# Designing a nanobody against a Peribacillus DUF1878 protein

The target was a DUF1878 family protein from Peribacillus: MNQEEKIKELEYELFLLKHAFFKLQASMAPNLKSRYYELLSHGFTEQEVSELDRFFMWVYGTKNYPTKEEMRKKMADIKNMEMEELHIASVKKILLAYQADGVFPVIDFILEDFQNVDVNTEK

The starting nanobody, numbered sequentially along its chain, was: QVQLVETGGGLVQPGGSLRLSCTASGFSVRLYNMYWVRQAPGKGLEWLSEIKRIEGETSYADSVKGRFTISRDNAKNTLYLQMNSLQPDDTAVYFCAKVNPALMSLDPSSFYWGQGTQVTVSS

In silico complex, binder last:
Amino acid sequence: MNQEEKIKELEYELFLLKHAFFKLQASMAPNLKSRYYELLSHGFTEQEVSELDRFFMWVYGTKNYPTKEEMRKKMADIKNMEMEELHIASVKKILLAYQADGVFPVIDFILEDFQNVDVNTEK
Amino acid sequence: QVQLVETGGGLVQPGGSLRLSCTASGFSVRLYNMYWVRQAPGKGLEWLSEIKRIEGETSYADSVKGRFTISRDNAKNTLYLQMNSLQPDDTAVYFCAKVNPALMSLDPSSFYWGQGTQVTVSS
Repeated sequence: MNQEEKIKELEYELFLLKHAFFKLQASMAPNLKSRYYELLSHGFTEQEVSELDRFFMWVYGTKNYPTKEEMRKKMADIKNMEMEELHIASVKKILLAYQADGVFPVIDFILEDFQNVDVNTEK
Repeated sequence: QVQLVETGGGLVQPGGSLRLSCTASGFSVRLYNMYWVRQAPGKGLEWLSEIKRIEGETSYADSVKGRFTISRDNAKNTLYLQMNSLQPDDTAVYFCAKVNPALMSLDPSSFYWGQGTQVTVSS
């Protein structure tokens, strides 16, 4: 098996594992707040996660927090998406998952502008 | 969209007083650091004052300390600059400003600006 064929096989195994995990999560832990779950669910690459984490560190160091629309725009730009393709509810869910991990204290301050955002609009 | 509109400028005699207003839309002034900046004819930007988010800690440039007071009214979403003991050297266009942190920079290009309001101090 050449390297290209092995990569395709691994990608298919990852696809199966991912979909089995999401089925399990929906059945047994529908309210899971996990950073890695939300990053996986939204298809973040390693570089995109690194850019997002760097942004959070920069915001923490300068104390200049984004508005909810600025946060949405930044996250969409990192993902190379149009802002309209990334719902504000999804942005809040990712932030809540980061908050639950507790690694970035800045998230608490960013979330102050999200108080009126309903995370259940995707259902 | 973030918008800032400065008002209250005008002609005043030396020793006089003015109060500038900055009405903000698209964000709550309580949640973000805000600034007053001026530009005298033929000069660069001079950063005059900051009011920090939430608790409202203030700071001032030495050139205006003791004469100028930054404040805000969260209910009106408005920032103020009370200017006392005005002198001809205070003649400038006055701007309020807020950071757009998405650019991860504190250069003037990373700020939202109002149109400015002219203050002229002359006999």

Every structure and effect on binding described here is a computed prediction, plausible perhaps, but never measured.

## The CDR loops around target N64, E70 and W58

The first step combined V99Q and Y112K in CDR3. V99 had rested against target N64, and Y112 had hydrogen-bonded to target E70. The prediction placed the pair far below the parent sequence. The variant had no reliable pose, so there were no new contacts to read, and neither replacement could be blamed alone.

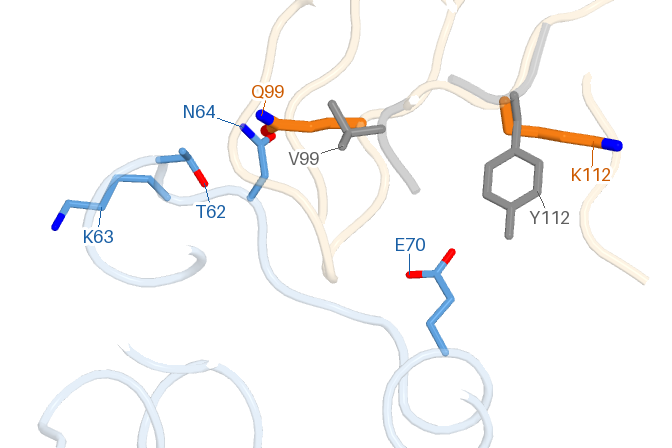
V99Q and Y112K laid onto the parent's pose, with old side chains in gray, new ones in orange, and target T62, K63, N64 and E70 in blue. Here and below, any dashes link polar atoms that lie close in one sampled model; the discussion ignores those that don't recur across predictions.

Next came Y32M in CDR1 with M104Y in CDR3. Y32 had lain along target Y65, P66 and T67, hydrogen-bonding to the P66 backbone and to target D113. M104 had sat against target R54, F55 and W58, with a backbone hydrogen bond to W58. With both replacements, the binder was expected to bind far less tightly. No clear arrangement emerged; losing the ring at 32 or crowding the target helix at 104 could have been responsible.

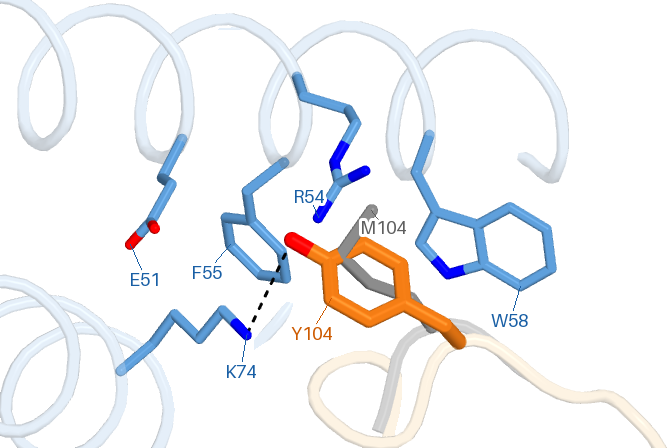
M104Y beside target R54, F55, W58 and K74.

N100Y changed a CDR3 residue that had only grazed target E70. This binder was predicted to be a far weaker hit than the parent sequence. It could not be placed with confidence, and so faint an original contact did not explain the loss.

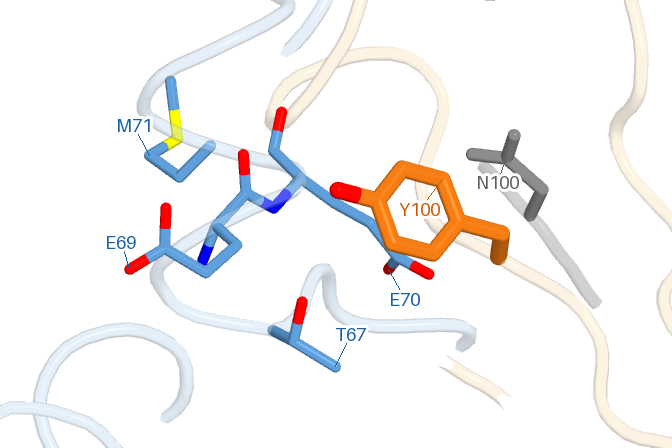
N100Y laid onto the parent's pose, near target T67, E69, E70 and M71.

N100K put a positive charge at the same position, at the fringe of target E70. Modelling ranked it far below the parent sequence. No dependable complex formed, despite the nearby acid. Since tyrosine and lysine both failed, the asparagine may have mattered for the shape of CDR3 itself.

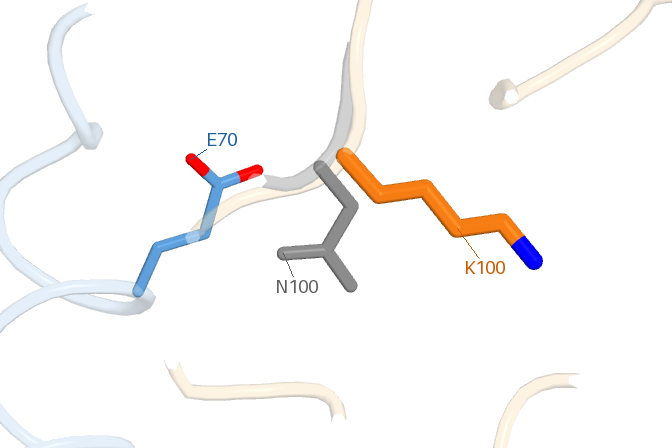
N100K laid onto the parent's pose, beside target E70.

P101N replaced the CDR3 proline that had nestled against target N64 and P66. Binding was expected to be much weaker. The pose became uncertain, perhaps because asparagine offered neither proline's compact nonpolar ring nor its restraint on the backbone.

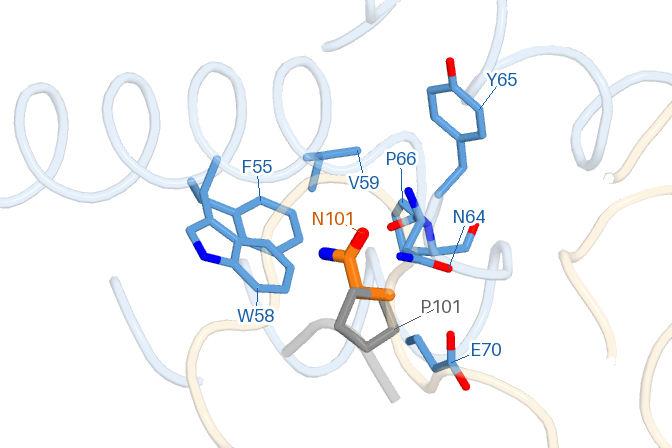
P101N laid onto the parent's pose, among target W58, N64, Y65 and P66.

The following step paired Y32F with P101L, removing the hydroxyl from the ring on target Y65, P66 and T67, and the proline from beside target N64 and P66. The result was a far weaker predicted hit, with no trustworthy contacts. Given P101N, the proline was the likelier cause, which would mean that hydrophobicity alone could not stand in for it.

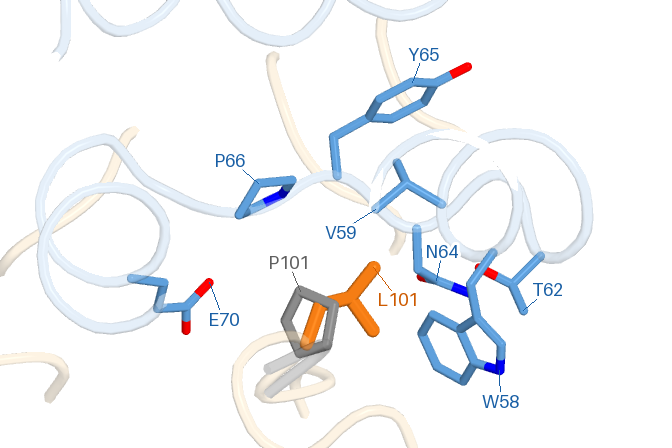
P101L among target W58, N64, Y65 and P66.

P101H alone then exchanged that proline, against target N64 and P66, for an imidazole side chain. The calculation put it far beneath the parent sequence. The binder found no settled position, again suggesting a need for proline's particular geometry.

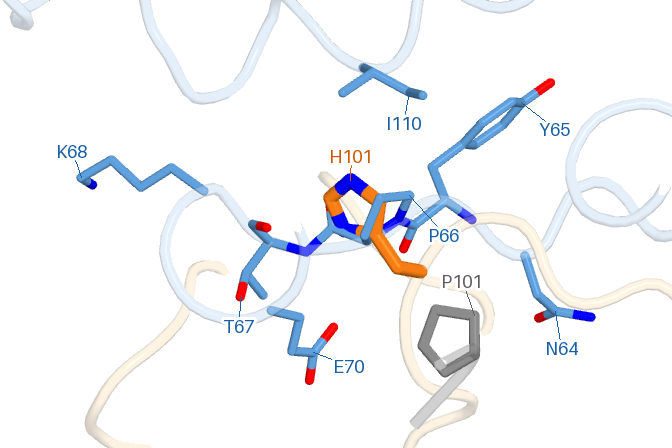
P101H laid onto the parent's pose, near target N64, Y65, P66 and E70.

Y32S and V99A shortened both the residue lying along target Y65 to T67 and the one against target N64. This binder was expected to bind about as tightly as the parent sequence, which was retained. S32 only brushed target T67, and A99 scarcely reached target N64 and E70. The hydrogen bonds from binder N33 to target N64 and from binder Y112 to target E70 disappeared, while binder P101 gained packing against target Y65. Apparently neither original side chain was indispensable, although the proline's added contact may have compensated.

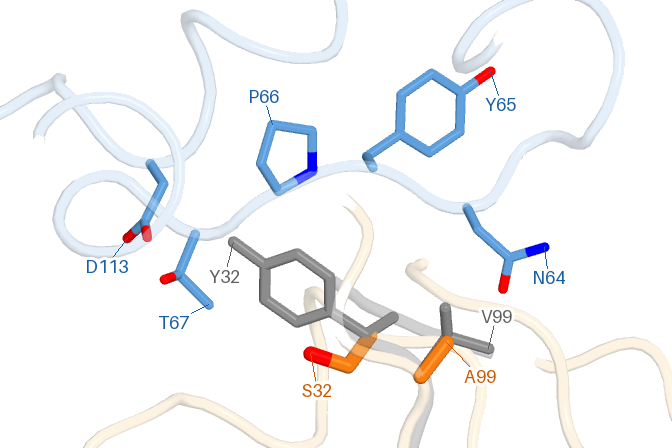
Y32S and V99A beside target N64, Y65, P66, T67 and D113.

P101W and Y112D altered the proline on target N64 and P66 and the tyrosine bonded to target E70. The variant was computed to be a much weaker hit, and its placement was unresolved. Losing the proline was probably sufficient, though an aspartate near target E70 could have added repulsion.

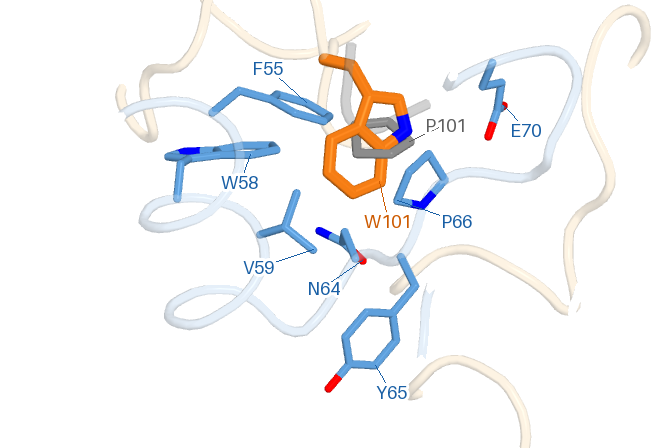
P101W among target F55, W58, N64 and P66.

M104Q changed only the methionine lying against target R54, F55 and W58. The prediction ranked it far below the parent sequence and gave no credible pose. Glutamine has a similar length but a polar tip, so this largely aromatic patch probably needed a flexible, nonpolar partner. That would also fit the earlier result with the rigid tyrosine.

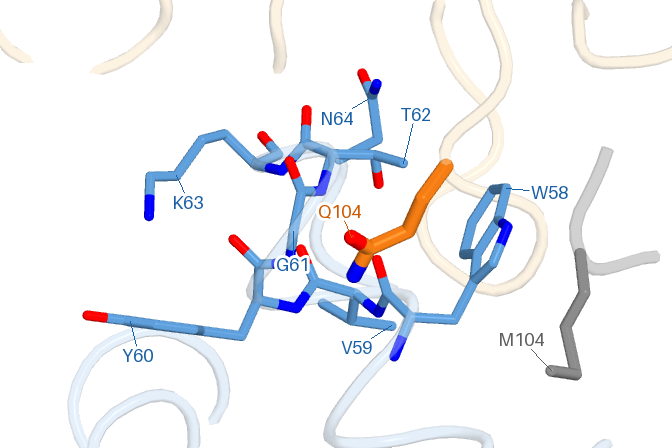
M104Q laid onto the parent's pose, near target W58, V59, T62 and N64.

## CDR1 and the target stretch from Y65 to E70

F27P replaced a CDR1 phenylalanine in glancing contact with target T67. With it, the binder was expected to bind less tightly, a plain loss though smaller than the earlier ones. The complex was poorly defined. The slight contact explained little, but proline may have distorted CDR1 or removed its internal support.

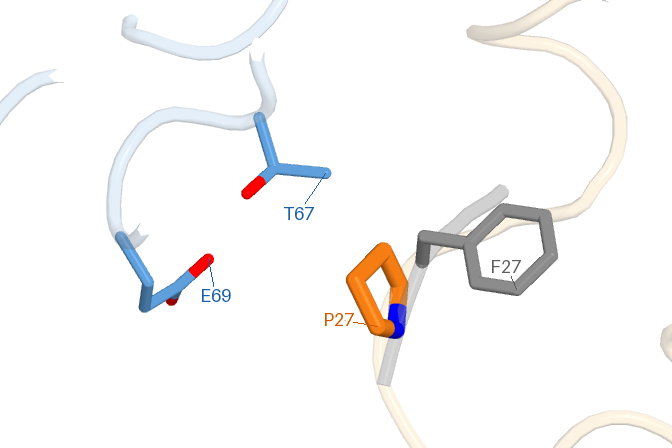
F27P near target T67 and E69.

Y32F and Y112H were then made together, still on the starting sequence. Y32 had covered target Y65 to T67 and bonded to the target's P66 backbone and D113; Y112 had bonded to target E70. This binder was a stronger predicted hit and became the parent sequence. F32 gave up the hydrogen bonds but packed against target Y65, P66, T67 and D113. H112 kept the bond to target E70, and binder P101 gained contact with target W58. The ring at 32 thus seemed sufficient without its hydroxyl, though the gain could not be assigned to either replacement.

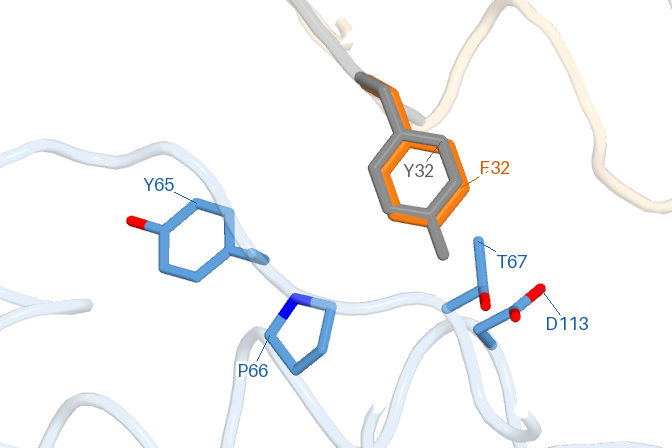
Y32F against target Y65, P66, T67 and D113.

## CDR3 between target W58, N64 and K74

V99P and A102V followed. V99 had leaned on target N64, while the backbone of A102 had hydrogen-bonded to target K74. Modelling placed the pair above the parent sequence, and both were carried forward. P99 stayed against target N64, and V102 kept the backbone bond while adding packing against target E70 and K73. Binder N33 lost its hydrogen bond to target N64, as did the M104 backbone to target W58. Valine plausibly covered the aliphatic stems of the charged side chains, and proline may have stiffened the loop, but their contributions were not separated.

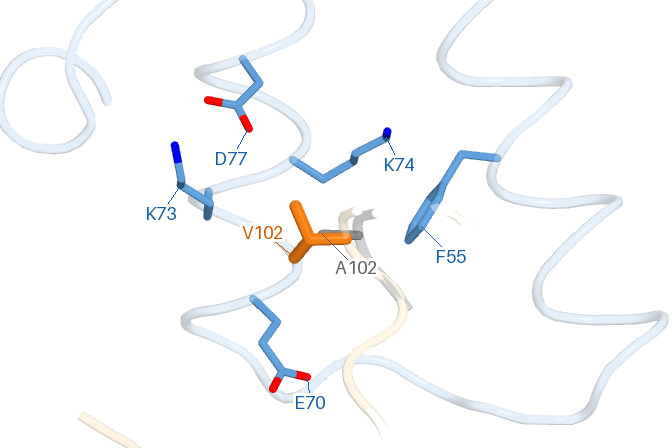
A102V among target F55, E70, K73, K74 and D77.

P99S exchanged the new proline on target N64 for a small polar residue. The binder was expected to bind about as tightly, and the parent sequence kept P99. S99 both touched target N64 and hydrogen-bonded to it, while binder L31 lost its packing against target E112. These changes may have offset each other, and proline did not appear essential here.

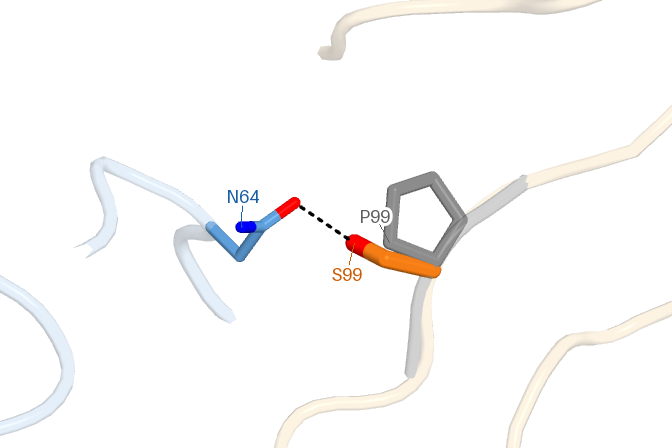
P99S beside target N64.

S110G removed a CDR3 side chain that had made no lasting contact with the target. It gave a stronger predicted hit and became the new parent sequence. G110 also made no steady contact, but binder L106 now reached target T62. The benefit was presumably indirect, with glycine letting the loop settle differently.

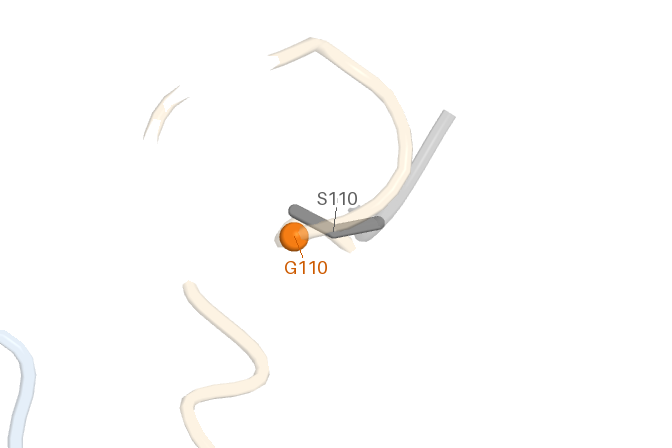
S110G in the binder, with no target residue close enough to be drawn.

K98H and S105F changed the CDR3 lysine that had formed a salt bridge with target E70 and a serine that had skimmed target W58. The prediction put this variant far below the parent sequence, without a convincing pose. Histidine, shorter and mostly neutral, would hardly sustain the salt bridge, and phenylalanine might have crowded target W58; either could account for the loss.

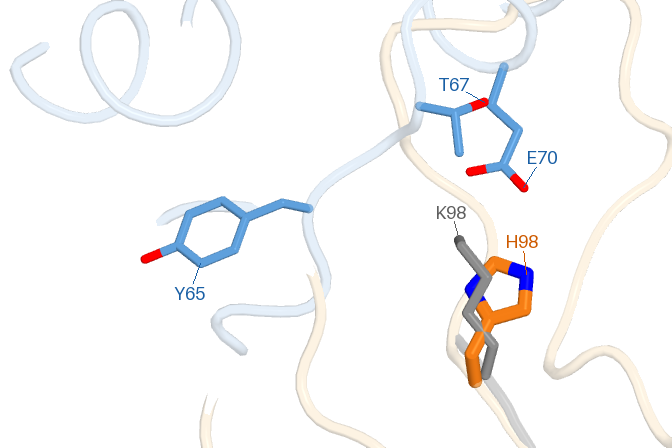
K98H laid onto the parent's pose, near target Y65, T67 and E70.

## The interface as a whole

The best design carried Y32F, V99P, A102V, S110G and Y112H. It was predicted to be far better than the start, with moderate confidence in its modelled interface.

Its sequence was: QVQLVETGGGLVQPGGSLRLSCTASGFSVRLFNMYWVRQAPGKGLEWLSEIKRIEGETSYADSVKGRFTISRDNAKNTLYLQMNSLQPDDTAVYFCAKPNPVLMSLDPSGFHWGQGTQVTVSS

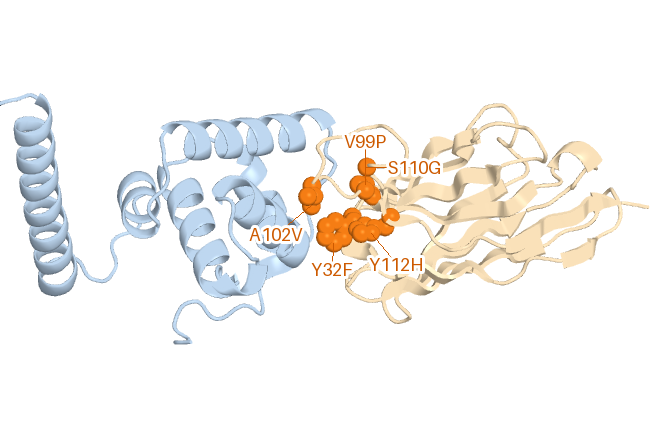
The final complex, with the target in pale blue, the binder in pale orange and the side chains that differ from the start as orange spheres.

The predictions favored a binder that gripped this target mainly through nonpolar CDR3 side chains. Proline at 101 sat among target F55, W58 and N64 to P66. Methionine at 104 covered target R54, F55, W58 and K74, valine at 102 met target E70 and K73, and leucine at 106 lay on target W58 and T62. In CDR1, phenylalanine at 32 suited the target's Y65 to T67 loop, although the evidence for it, as for V102 and H112, came only from paired replacements.

Around that core, the favored design faced target E70 with a positive lysine at 98 and a hydrogen-bonding histidine at 112. Binder R53 formed a salt bridge with target E112, and binder L31 lay against target E112 and D113, but like L106 they were never varied. Position 99 accepted compact side chains, and glycine was preferred to serine at 110.

The predictions argued against replacing binder P101, putting tyrosine or lysine at 100, making 104 polar, or introducing proline at 27. Less certainly, because the replacements came in pairs, they also disfavored losing K98, a longer side chain at 99, bulk at 105, and lysine or aspartate at 112.